Side-chain variants of a nanobody against a MaoC-like domain-containing protein

The target is a MaoC-like domain-containing protein from Gammaproteobacteria.

Target sequence: MSEQLCGQSDWFTISQEQINQFADVTKDHQYLHVDPERASKTPLGGTIAHGFLYLSLLPHLMLEALLEKIGQVTILNYGVNRLRFITPVRADSSIRLNWAVLSDQKKGEGRLLTIEVIIETQKGGKPAMMAEWLLYIVDE

Starting nanobody, numbered sequentially along the chain: QLQLVESGGGLVQAGGSMRLSCAASGSVKGGFMGWHRQAPGKQRELVAAIVSFVTTYDDSVKGRFTISRDNTKNTVYLQMNSLKVEDTAVYYCARDDFLTDEPPYWGQGTQVTVSS

Folding the sequences together gives this model.
């Protein structure tokens, strides 16, 4: 078990400002993300982060720790399996990434890592997101 | 159809310890397995959960309760230490598969009573 590659990030707060910037970049200004007054009148009680925003945070939350453990290799983003957004993440709340390498298999001239990723909220219980993240490692 | 059977409840003095077991009729590996509790006149609340390799706890039990899983016995445990009177409740084991639209499976519950 101590040999298994896994890790947990620090808590990361997703601000309304970051959500607005992501909305601008992705052209997704749905009111649930960017209009606090209108969103506060829904059962959600306020604005929420885009699911793709916290999916997109995976490299920031994980990559440094992964490369520390496997060496400074070139990694390509290969894909995502079984992605599900489960509970919404309210603006100005915090998330934490948990990750574990499920497999490391030869693929062509390199290796394919399959990594289980789970984003939790400080509230606990059901996660914000679950997925398998696929990373291709170019042999050095 | 998955069946969940809780055991291990009973009467215990405050400050004491107790271990609950949840035997499942199928695999407990992966997915959500959790312990909920319901005190008289209150809503059922999540106490502790395992989601794949991640454990979570309600703040009121953090540091005192530990959830664990034995995949070979298809059993989930709740170790409860430093019990308080407010921990008195019926404790339910639950399984939820977030990747389907099926409702959660629940056990029938086991009573835990903490006396002063």
């Amino acid at each position: 078990m101590s040999e298994q590659l896994c890790g947990q990030s620090d808590w990361f707060t997703i601000s309304q400002e970051q959500i607005n910037q992501f909305a601008d970049v992705t052209k997704d200004h749905q009111y649930l993300h960017v209009d606090p007054e209108r969103a506060s009148k829904t059962p959600l009680g306020g604005t929420i982060a885009h699911g793709f925003l916290y999916l997109s945070l995976l490299p920031h939350l994980m990559l440094e720790a992964l490369l520390e453990k496997i060496g400074q290799v070139t990694i390509l983003n290969y894909g995502v399996n079984r992605l599900r957004f489960i509970t919404p993440v309210r603006a100005d709340s915090s998330i934490r990434l948990n990750w574990a390498v499920l497999s490391d298999q030869k693929k062509g001239e390199g290796r394919l890592l399959t990594i289980e990723v789970i984003i939790e909220t400080q509230k606990g219980g059901k996660p914000a997101m679950m997925a398998e993240w696929l990373l291709y490692i170019v042999d050095e | 159809q998955l069946q969940l059977v809780e055991s291990g409840g009973g009467l215990v003095q405050a400050g004491g310890s107790m271990r609950l077991s949840c035997a499942a009729s199928g695999s407990v590996k992966g997915g959500f397995m959790g312990w909920h509790r319901q005190a008289p006149g209150k809503q059922r609340e999540l106490v502790a959960a395992i989601v794949s390799f991640v454990t979570t706890y309600d703040d009121s039990v953090k540091g005192r309760f530990t959830i664990s899983r034995d995949n070979t016995k298809n059993t989930v445990y709740l170790q409860m230490n430093s019990l308080k009177v407010e921990d008195t409740a019926v404790y339910y084991c639950a399984r939820d598969d977030f990747l389907t639209d099926e409702p959660p499976y629940w056990g029938q519950g086991t009573q835990v009573t903490v006396s002063s």

All structures and binding effects described here are predicted by computation rather than measured in the laboratory.

The first step makes the swap L99Y in the binder's CDR3, and the predicted effect is strongly positive. Leucine rests against target R84 and hydrogen-bonds to it through the backbone. Tyrosine does the same, but also lies against target R82, L83 and M130 and bonds to the backbone of A131. Elsewhere, binder D101 gains a salt bridge with target R84, and binder V51 reaches target I118. A broad ring with a polar tip seems well suited to these strands. This variant becomes the incumbent, the best design so far.

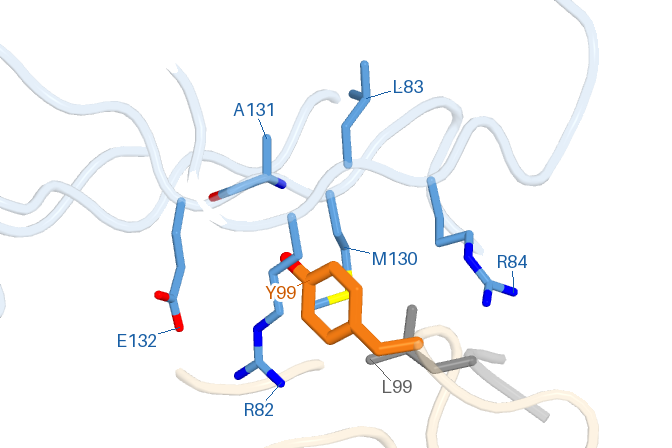
L99Y, with the old side chain in gray, the new one in orange, and target residues including R82, R84, M130 and A131 in blue. Here and below, any dashes link polar atoms that lie close in one sampled model; the discussion ignores those that don't recur across predictions.

At the same position, Y99T is disfavored by the calculation. Threonine only grazes target R84, and the tyrosine's hydrogen bonds and wider packing disappear, as does the salt bridge from binder D101. The side chain is probably too short to span the strands. The incumbent keeps Y99.

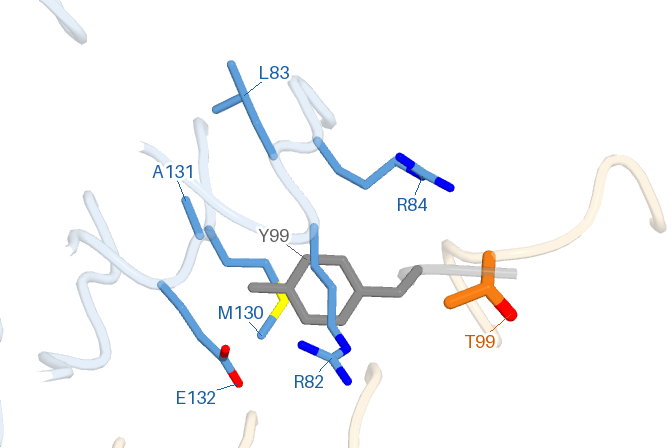
Y99T beside target R82, L83, R84, M130 and A131.

With T56D in CDR2, the modelled interface deteriorates sharply. Threonine sits against target G125 and hydrogen-bonds to its backbone. Aspartate does neither and brings a negative charge close to target E120, so repulsion likely compounds the loss of the bond. T56 stays.

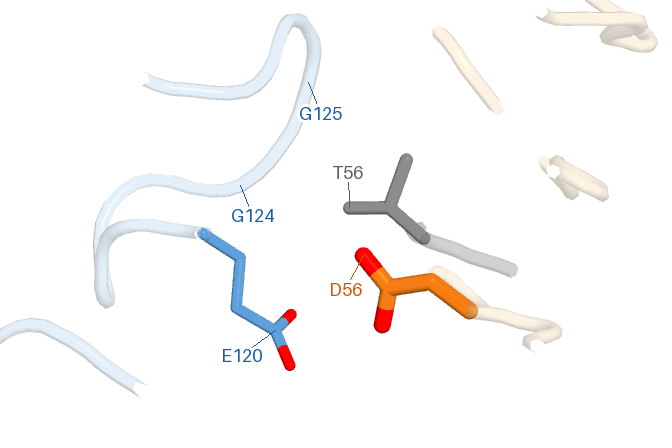
T56D with target E120, G124 and G125.

The next step, F98I in CDR3, is predicted to be harmful. Phenylalanine contacts target I86, K126, P127 and M130. Isoleucine preserves most of this, along with the backbone hydrogen bond to target R84, but leans on R84 instead of K126. Its branch close to the backbone may fit this patch less well. The swap is dropped.

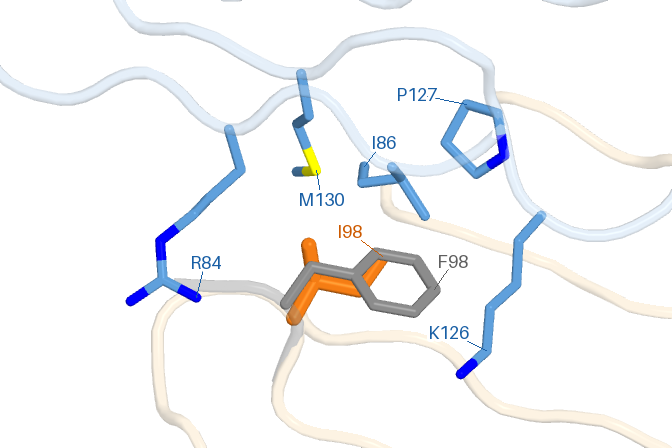
F98I among target R84, I86, K126, P127 and M130.

For Y99D in CDR3, the predicted effect is negative. Aspartate retains the backbone hydrogen bond to target R84 but gives up the ring's packing and the bond to target A131. It forms no salt bridge with target R82 or R84, and binder D101 loses its own. Covering these arginines appears to matter more here than matching their charge, and the incumbent stands.

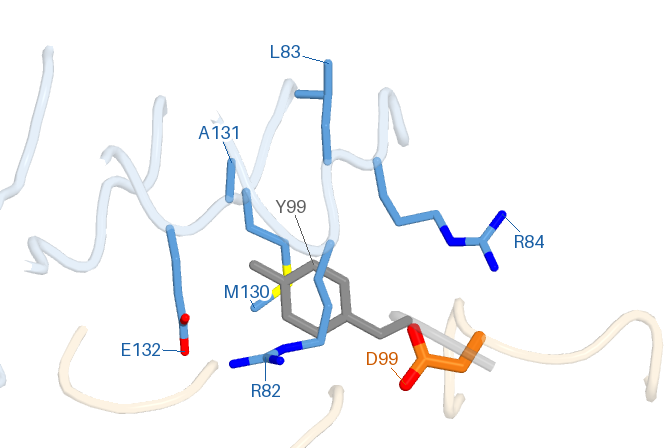
Y99D alongside target R82, R84, M130, A131 and E132.

When CDR3 takes the swap F98L, the modelled interface improves. Leucine meets target I86, K126, P127 and M130, as phenylalanine does, although the backbone hydrogen bond to R84 is lost. Binder F32 now touches target G125 and K126, and binder T56 touches target G124. The F32 contacts also appear with F98I, so they cannot alone explain the gain. Leucine may offer a better shape, being compact while still reaching K126. The incumbent is now F98L+L99Y.

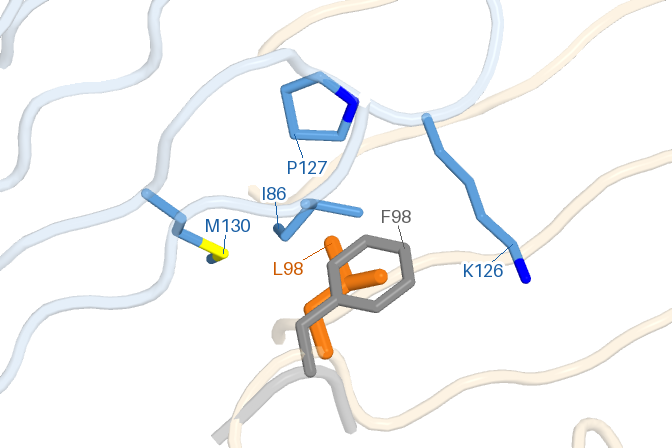
F98L with target I86, K126, P127 and M130.

On this background, Y99S is strongly disfavored by the calculation. Serine makes only glancing contact with target R84 and keeps neither of the tyrosine's hydrogen bonds, while neighboring binder L98 loses target M130. As with threonine, a hydroxyl on a short side chain seems a poor substitute for one carried on a ring. Y99 is retained.

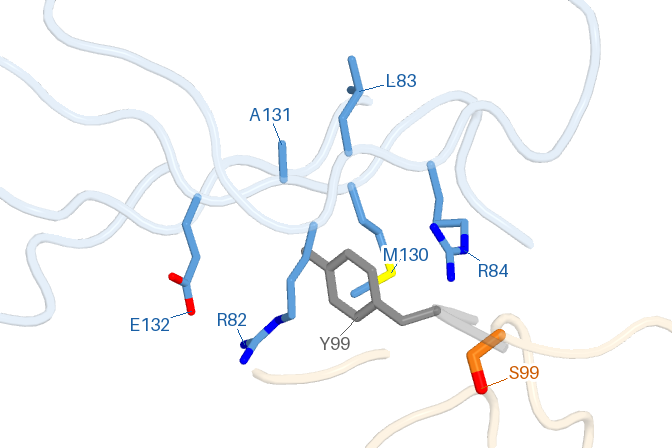
Y99S next to target R82, L83, R84, M130 and A131.

D96Q, also in CDR3, is predicted to be harmless but brings no clear benefit. The aspartate's salt bridge with target K126 gives way to a hydrogen bond from glutamine to the same lysine. A neutral polar partner apparently serves about as well as a charged one here. The incumbent keeps D96.

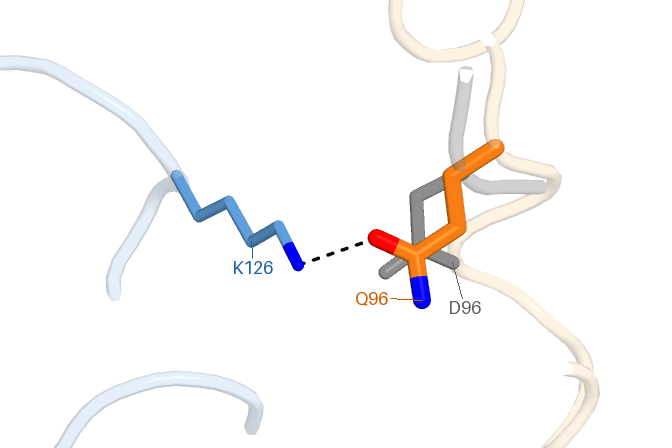
D96Q and target K126.

Further along CDR3, P104E leaves the modelled interface about as good as before. Proline scarcely reaches target K126, whereas glutamate forms a salt bridge with it. That lysine already pairs with binder D96, so another acid may add too little to repay the cost of shedding water. The swap is not carried forward.

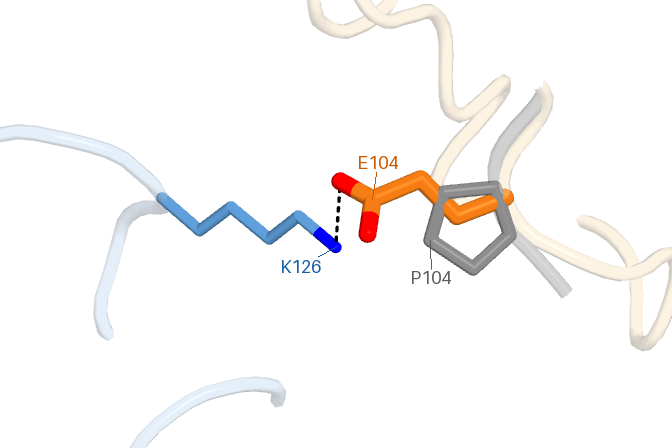
P104E and target K126.

The predicted effect of S52R in CDR2 is negative. Serine hydrogen-bonds to target E116. Arginine makes a salt bridge there and extends over target I118 and M130, but its positive charge comes near target R82. Binder V51 also loses target I118, and binder F32 loses target G125. Repulsion and crowding plausibly outweigh the new contacts, and S52 remains.

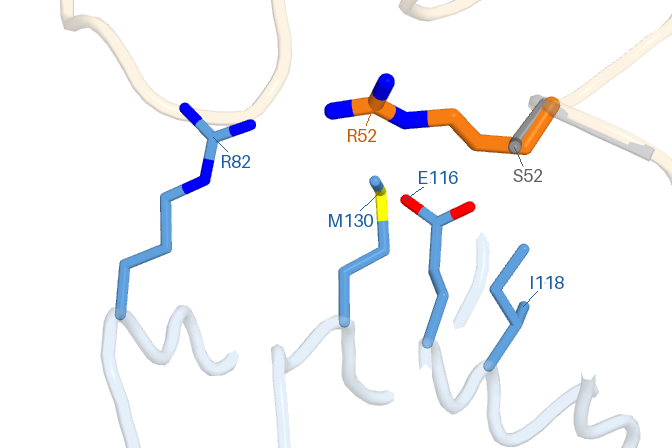
S52R among target R82, E116, I118 and M130.

The step G31Y, in CDR1, is favored by the calculation. Glycine only brushes target M130, and tyrosine has no persistent contact with the target, so direct contacts do not explain the result. The surroundings shift: binder F32, V51 and T56 gain packing with target P127, M130 and G125, respectively, while V51 leaves target P127 and binder F53 leaves target E116 and I118. Replacing a flexible glycine may alter how the loops sit. The incumbent becomes G31Y+F98L+L99Y.

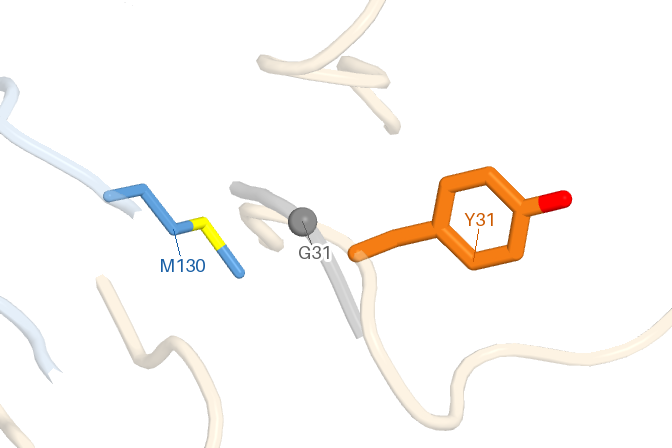
G31Y shown with target M130.

At the adjacent CDR1 position, F32Q is predicted to be very harmful. In the incumbent, phenylalanine lies along the target loop formed by G125, K126 and P127. Glutamine merely skims those residues, suggesting that a flexible amide cannot replace the flat, nonpolar face of the ring. F32 is kept.

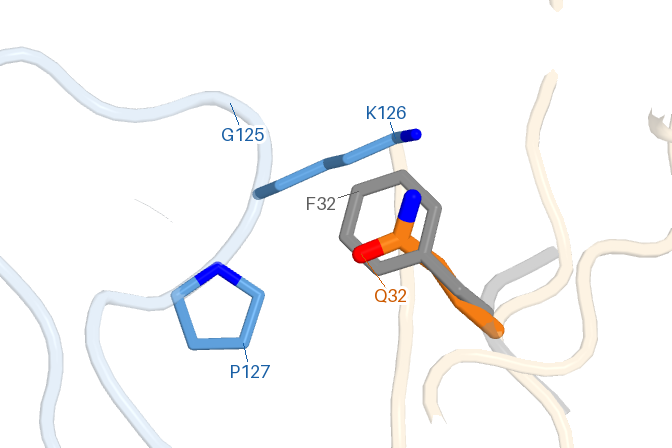
F32Q beside target G125, K126 and P127.

With F32E at that same site, the modelled interface deteriorates greatly. Glutamate forms a salt bridge with target K126, but the ring's packing is gone, and binder T56 loses its hydrogen bond to the backbone of target G125. Together with the glutamine result, this implies that the position needs nonpolar surface more than a complementary charge. The incumbent is unchanged.

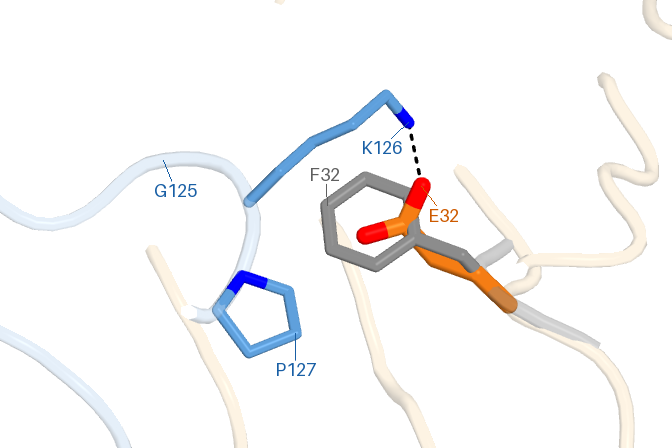
F32E with target G125, K126 and P127.

Back in CDR2, the calculation disfavors T56L. Leucine has no hydroxyl to bond with the backbone of target G125 and settles against target E120 instead. Binder L46 picks up contact with G125 as binder F32 loses it. Both replacements of T56 remove the same hydrogen bond, and the milder penalty here may reflect leucine's lack of charge. Threonine stays in place.

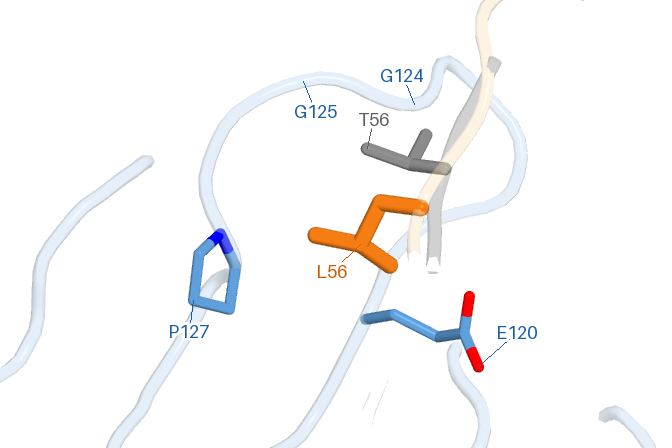
T56L near target E120, G124, G125 and P127.

The CDR3 swap L98E has a strongly negative predicted effect. Glutamate still contacts target I86, K126 and M130 and adds a salt bridge to K126. However, it loses target P127, and binder Y99 no longer lies against target A131. Burying a carboxylate in this largely hydrophobic patch probably costs more than the ion pair returns. L98 is retained.

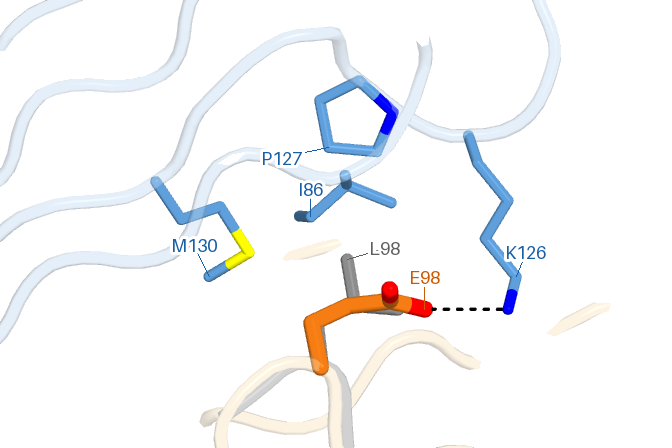
L98E among target I86, K126, P127 and M130.

The highest-ranked variant of the series is G31Y+F98L+L99Y. It is predicted to bind far better than the starting nanobody, and its interface is modelled with confidence.

Final sequence: QLQLVESGGGLVQAGGSMRLSCAASGSVKGYFMGWHRQAPGKQRELVAAIVSFVTTYDDSVKGRFTISRDNTKNTVYLQMNSLKVEDTAVYYCARDDLYTDEPPYWGQGTQVTVSS

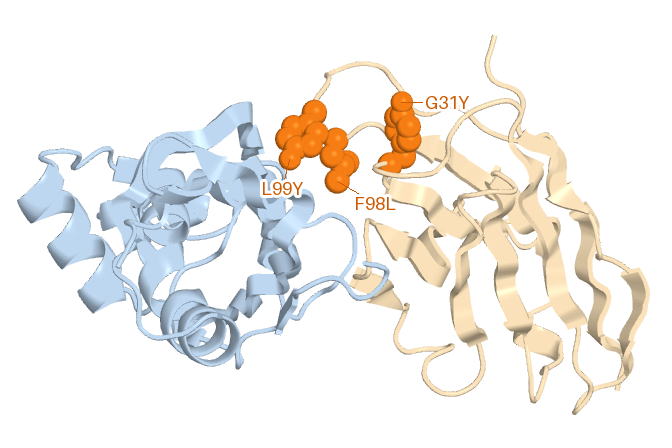
The whole final complex, with the target in pale blue, the binder in pale orange, and the side chains changed by G31Y+F98L+L99Y as orange spheres.

Against this target, the predictions favor well-fitted packing supported by hydrogen bonds to the target backbone. At binder position 99 they favor tyrosine, which covers target R82, R84 and M130 and bonds to A131, over leucine or short polar residues. At 98 they prefer leucine to phenylalanine, and phenylalanine to isoleucine, for the patch around target I86, P127 and M130. The target loop from G125 to P127 is best served by the ring of binder F32 and the small hydrogen-bonding side chain of T56. Tyrosine is also preferred to glycine at binder position 31, apparently for indirect reasons.

The rest of the modelled interface comes from hydrophobic binder residues V51, F53 and V54 on the target strands bearing N98 and I118, and from polar links of binder S52, D96 and D101 to target E116, K126 and R84, respectively. Of these, only 52 and 96 are varied, and 96 tolerates glutamine. The predictions argue against placing an acid at 56 near target E120, arginine at 52 near target R82, or polar residues in place of the packing at 32 and 98. Added salt bridges to target K126 bring no predicted gain, and the swaps that obtain them at the expense of hydrophobic packing are strongly disfavored.